Scientist: The target is osmotically-inducible protein Y from Methylophilaceae: MHRSTKTNIISSVITILLGAAASGAWAVSISEELNQSPDVKQFHELDVNNDGHLTQTEASRDSFYTKEHFNAADKNKDGKLTQQEYSDYKTAQQKKEVGRVVDDTTITTKVKANILKEEGFKGLQVGVETYKGVVQLSGFVSTKAQIQRAGEIAKAVEGVKSVKNNLNVKN

The starting minibinder is: MNEFADLFDEIELIIIALKVKANGKSPEALRRLQAVFERLRSGDGDDEDLEEFLDLIDEFKDAQ

Predicted complex (target, then binder):
């Protein structure tokens, strides 16, 4: 059960990362005159009247473009996205998400590694999850002192903003 | 039984994300990261290899 949940989270992150790779890097290295990047091709498919702009309704067929994302991408606030606005905002947000994944997963790995090295914690199943620098600890330990120590280990890792310590002592 | 097995999903995700950031390049830090992961996965790795892996992530991030 819990293995399946972790797999689903990792699969979702991999899908986001593959989307970022497909939309960003390819276009810069190939040709500007044909605009063959996935984002440019997607823009033209959404622009059904071929007027060089997407309304909020047209853009929303791309699941990335929520109302909030559309409004953020619409720099001149005219209710439409040019091809450049569509591509630039999407690429920038995907790059930001890749960076967050690297940072948060690095924190998770460091916290898990430091707990693994701590005397008395070998063989314990301490769950560690990180999102935007907030670490959540879960699972069971042998003593209340270990609850506090795991929290201290997590908080000491670079980039950790706060720790939600949901550990319990095993009966 | 590999004492680092609980870390492999996270390590693999980091490597994938760094490959995306590298955008088709193969910087030395990324190649070293993969080599260290292979040692950890094969059972030939130890705590020092894990520390090297974590240091290489920081090295890659600093070079960007």

Every structure here is modelled, and every effect on binding is a prediction rather than a measurement.

Is binding to the target diminished in the Glu3→Asn candidate?

Colleague: Yes, predicted binding is diminished. Glu3, in a binder loop, forms a salt bridge with target Lys122, whereas neutral Asn only grazes target Leu116. Binder Phe4 also loses its packing against Leu116, and either loss could matter. The starting design remains the incumbent.

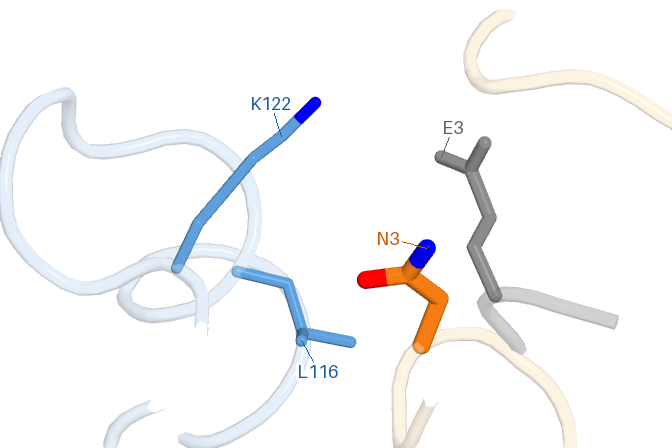
Glu3→Asn near target Leu116 and Lys122, with the old side chain gray, the new one orange and target residues blue. Throughout, dashed lines are the polar contacts of just the one model drawn; only those that persist from model to model count as bonds in the text.

Scientist: Is Glu10→Asp likely to gain or lose affinity?

Colleague: Likely to gain, so it becomes the incumbent. In binder helix 1, Glu10 pairs with target Lys6 and Lys112 and rests against Thr105 and Thr108. Asp keeps the charge on a shorter chain and here retains only the Lys112 bridge, so the contacts don't explain the gain.

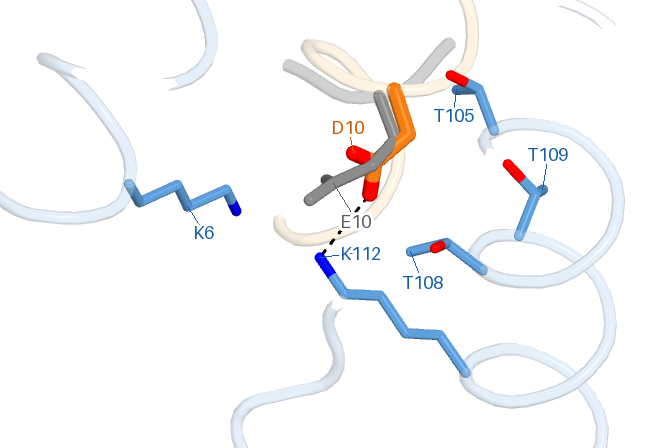
Glu10→Asp with target Lys6, Thr105, Thr108 and Lys112.

Scientist: Tell me if Ile57→Val compromises binding.

Colleague: It doesn't; modelled binding strengthens, and Val57 joins Asp10 in the incumbent. Ile57, in binder helix 3, packs against target Thr106, which the smaller Val hardly reaches. Less bulk may let the helix settle more comfortably.

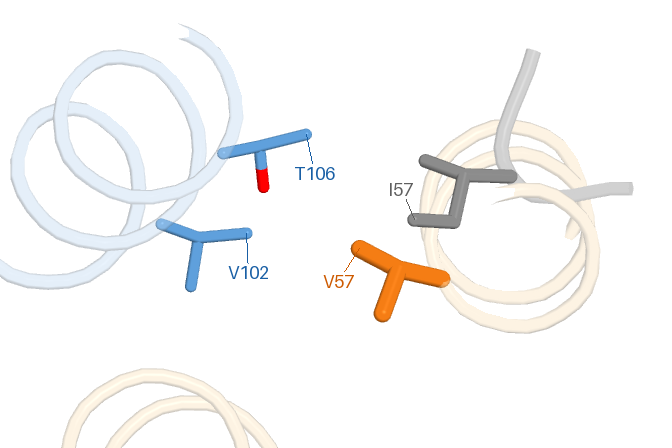
Ile57→Val with target Val102 and Thr106.

Scientist: Lys61→Trp would impair recognition of the target. True?

Colleague: True, and severely, according to the prediction. Binder Lys61 lies against target Val102 and forms a salt bridge with Asp103. Trp touches target Gly99 and Val102 but cannot replace that charge pair. The binder also shifts, taking its Leu18 off Val102.

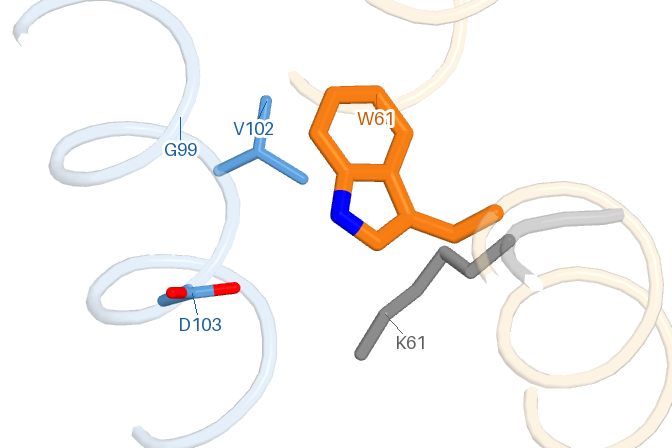
Lys61→Trp with target Gly99, Val102 and Asp103.

Scientist: Does Glu3→Asp + Leu7→Ala + Lys21→Pro make the binder stick better?

Colleague: No, predicted binding is much worse, with no reliable placement on the target. In the incumbent, Leu7 packs against target Lys112, while Glu3 and Lys21 make only glancing contact. Ala would trim that packing and Pro could disrupt helix 1, but no single mutation can be blamed.

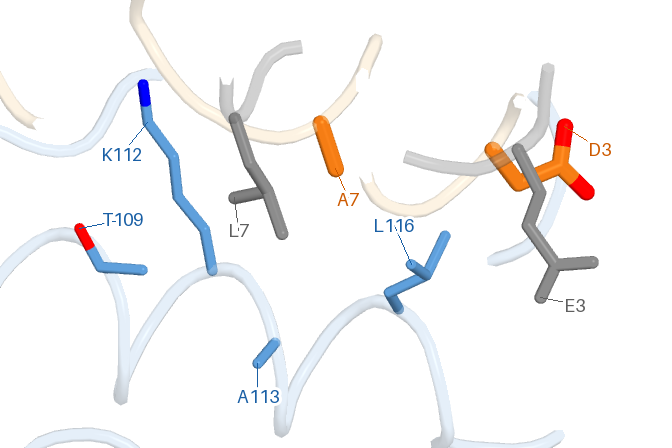
Leu7→Ala and Glu3→Asp laid onto the incumbent's pose, near target Lys112 and Leu116.

Scientist: Is binding diminished with Leu13→Met + Val57→Asp + Lys61→Tyr?

Colleague: Yes, computed binding is greatly diminished. Binder Met13 keeps leucine's contacts with target Val101 and Thr105 and adds Ile10, Val13 and Val102, while binder Asp57 pairs with target Lys110. However, Tyr61 gives up the bridge to target Asp103, and the binder shifts, losing packing at its Leu18 and Leu54. Those losses may outweigh the additions.

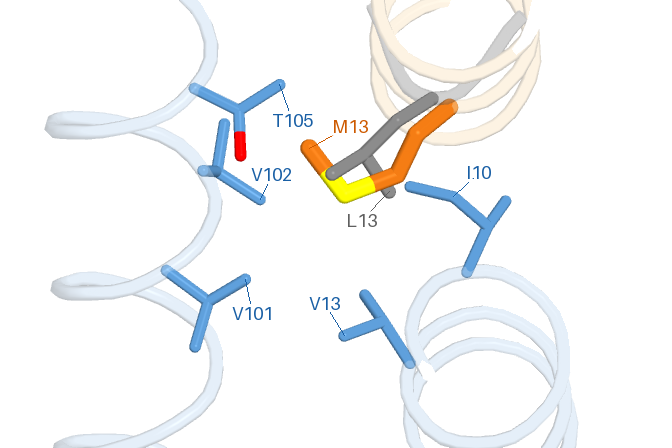
Leu13→Met with target Ile10, Val13, Val101, Val102 and Thr105.

Scientist: Assess whether Ala17→Ile is likely to gain or lose affinity.

Colleague: Likely to lose a great deal. Ala17, in binder helix 1, skims target Val98, Val101 and Val102. Ile packs against target Val13, Val101 and Val102, but the binder moves, its Leu13 leaving Val101 and its Leu18 leaving Val102. This hydrophobic patch seems too close for a bulky, branched residue.

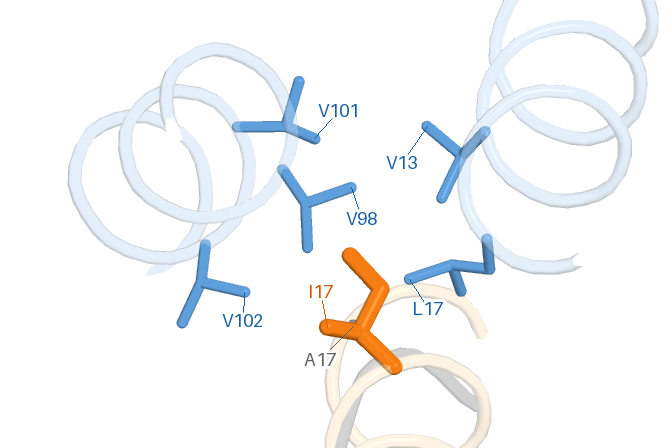
Ala17→Ile with target Val13, Val98, Val101 and Val102.

Scientist: Tell me if Leu13→Val + Ala17→Ser + Asp58→Tyr compromises binding.

Colleague: Yes, it is predicted to be badly compromised. Shortening binder Leu13 loosens its hold on target Val101 and Thr105, and Ser17 brings a hydroxyl near the target's valines. Binder Tyr58 trades a salt bridge with target Lys110 for packing against Thr106 and Lys110. Any of these could contribute.

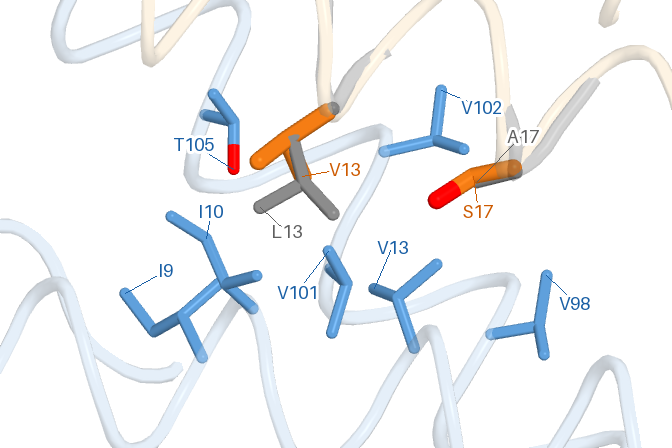
Leu13→Val and Ala17→Ser with target Val13, Val101, Val102 and Thr105.

Scientist: Asp10→Lys + Ile14→Ser + Val20→Leu would impair recognition. True?

Colleague: True, modelled recognition is far poorer, and no convincing complex emerges. The incumbent's Asp10 pairs with target Lys112, while its Ile14 and Val20 rest on target Thr105 and Val98, respectively. A lysine facing Lys112 would plausibly be repelled, though the mutations' effects can't be separated.

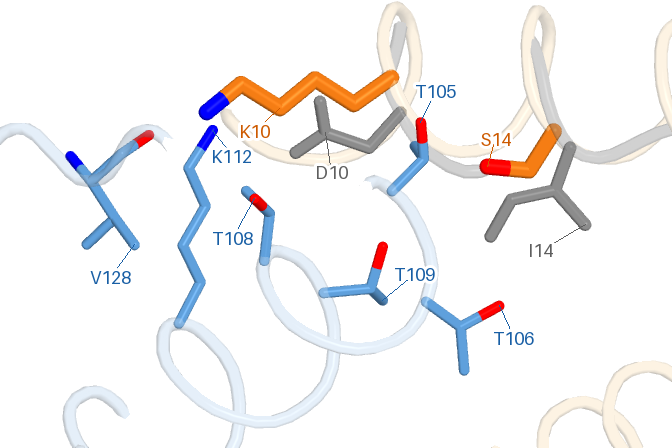
Asp10→Lys and Ile14→Ser laid onto the incumbent's pose, near target Thr105 and Lys112.

Scientist: Does Leu13→Phe make the binder stick better?

Colleague: No, it is expected to bind much worse. Like Leu, the ring packs against target Val101 and Thr105, and it adds Ile9 and Ile10. The contacts alone don't explain the drop; perhaps a rigid, flat ring fits this aliphatic surface poorly.

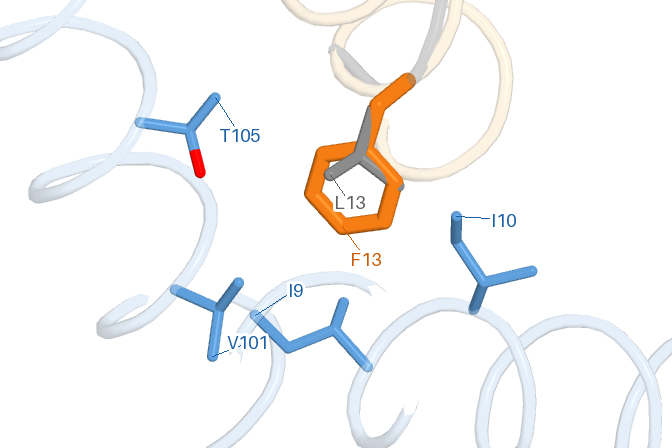
Leu13→Phe with target Ile9, Ile10, Val101 and Thr105.

Scientist: Is binding diminished with Ile14→Ser alone?

Colleague: Yes, the prediction is weaker binding. This helix 1 position exchanges packing against target Thr105 for a hydrogen bond to it. Binder Ala17 gains contact with target Val102, but the binder's Asp10 and Leu13 both lose some packing. The hydrogen bond apparently doesn't repay the lost nonpolar contact.

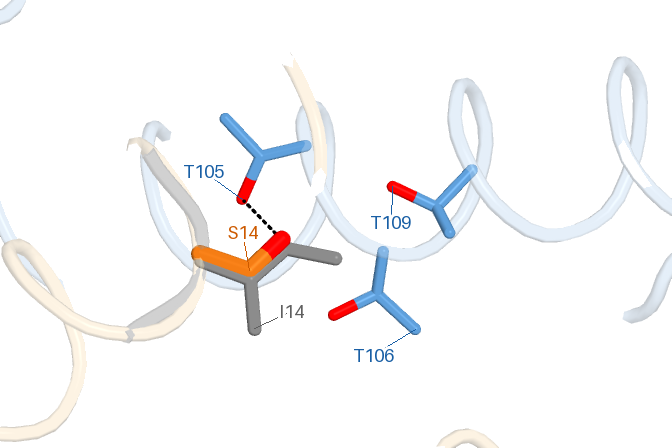
Ile14→Ser with target Thr105, Thr106 and Thr109.

Scientist: Is Leu50→Glu likely to gain or lose affinity?

Colleague: Likely to lose heavily, and the binder can't be placed with confidence. Leu50, in binder helix 3, covers target Ala113. Burying a carboxylate against that methyl group would probably be costly.

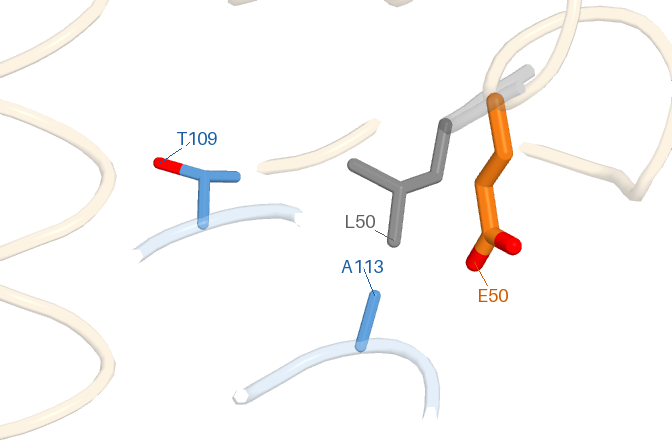
Leu50→Glu laid onto the incumbent's pose, near target Thr109 and Ala113.

Scientist: Tell me if Leu50→Ser compromises binding.

Colleague: Yes, predicted binding falls sharply, again without a dependable complex. Ser is uncharged, so charge alone can't account for both results. Each mutation removes leucine's hydrophobic cover over target Ala113, the likelier common cause.

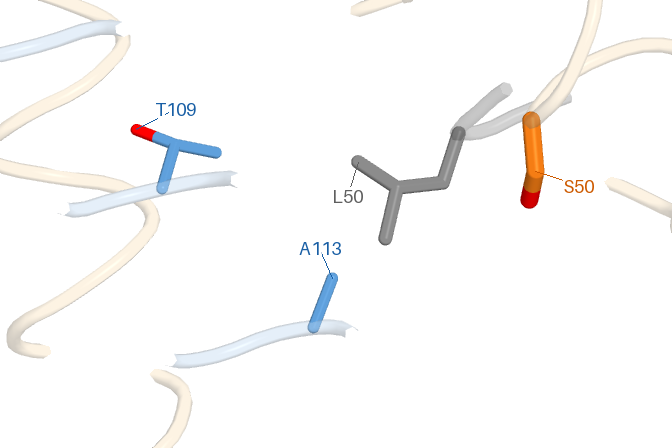
Leu50→Ser laid onto the incumbent's pose, near target Thr109 and Ala113.

Scientist: Val57→Phe would impair recognition. True?

Colleague: True, the computed impairment is large. Where Val only brushes target Thr106, Phe presses against Thr106 and Lys110. The binder shifts and gains contacts elsewhere, but its Leu13, Leu18 and Leu54 come off target Val101, Val102 and Thr109, respectively. With Val also outperforming Ile, room here seems limited.

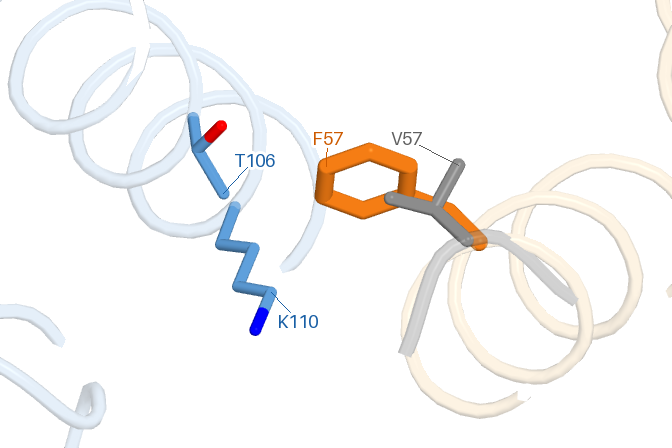
Val57→Phe with target Thr106 and Lys110.

Scientist: Does Leu13→Asn + Asn23→Ala + Asp58→Ile improve binding?

Colleague: No, modelled binding is far worse, and the bound arrangement is uncertain. Binder Asn23 is a loop residue with no steady target partner. The other mutations would put a polar amide beside target Val101 and remove the bridge to target Lys110, making them likelier, though unproven, causes.

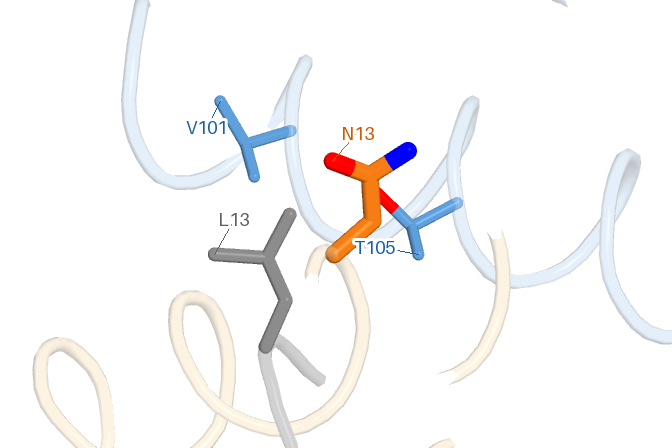
Leu13→Asn laid onto the incumbent's pose, near target Val101 and Thr105.

Scientist: Is binding diminished with Glu3→Arg + Ala17→Gly + Lys21→Leu?

Colleague: No, predicted binding is enhanced, and all three enter the incumbent. Binder Lys21 scarcely reaches target Val98, whereas nonpolar Leu packs against Val98 and Lys95. The binder's Arg3 and Gly17 touch lightly, like the residues they replace, and its Ile14 gains target Thr106. The added packing may explain the improvement, but no mutation is tested alone.

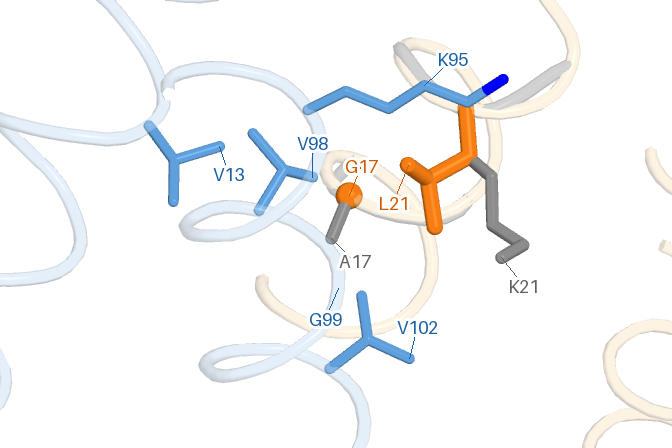
Lys21→Leu and Ala17→Gly with target Lys95, Val98 and Val102.

Scientist: Assess whether Phe4→Gln is likely to gain or lose affinity.

Colleague: Likely to lose, so the incumbent stays. Phe4, in the binder's opening loop, lies against target Leu116, while polar Gln finds no lasting contact. Binder Leu7 gains target Thr109, but binder Leu21 loses target Lys95. Leu116 appears to prefer a hydrophobic partner.

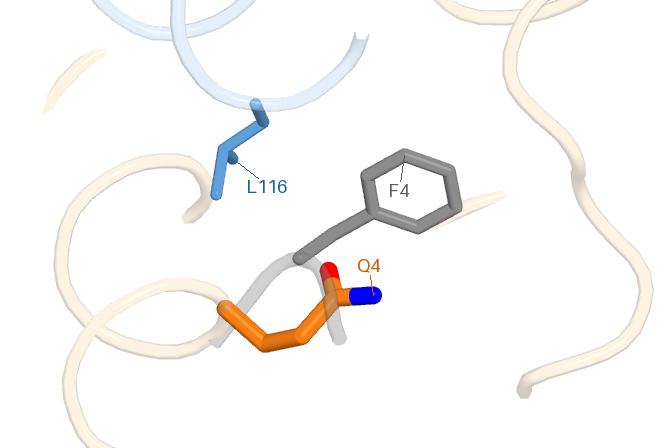
Phe4→Gln with target Leu116.

Scientist: Which design comes out best overall?

Colleague: The one carrying Glu3→Arg + Glu10→Asp + Ala17→Gly + Lys21→Leu + Ile57→Val. It is predicted to bind far better than the start, with a confidently modelled interface.

Its sequence is: MNRFADLFDDIELIIIGLKVLANGKSPEALRRLQAVFERLRSGDGDDEDLEEFLDLVDEFKDAQ

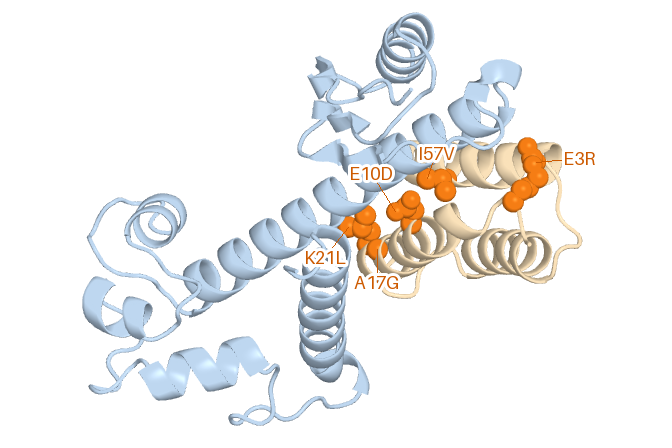
The final complex, with the target pale blue, the binder pale orange and side chains that differ from the start as orange spheres.

Scientist: What does this target want from a binder?

Colleague: The predictions favor a hydrophobic face along binder helices 1 and 3, bordered by matching charges. Single mutations support Leu13 against target Val101 and Thr105, Ile14 against target Thr105, Leu50 over target Ala113, and the loop's Phe4 on target Leu116. The binder's Leu7, Leu18, Val20, Leu21 and Leu54 extend that face, though their individual contributions are untested.

For charge, they favor a short acid at binder position 10, facing target Lys6 and Lys112, and lysine at 61, facing target Asp103. Binder Glu51 and Asp58 also pair with target Lys117 and Lys110, respectively.

They favor small residues at binder positions 17 and 57, where added bulk makes new contacts but can displace existing ones. They argue against polar replacements at 14 and 50, an aromatic ring at 13, and giving up the salt bridge at 61.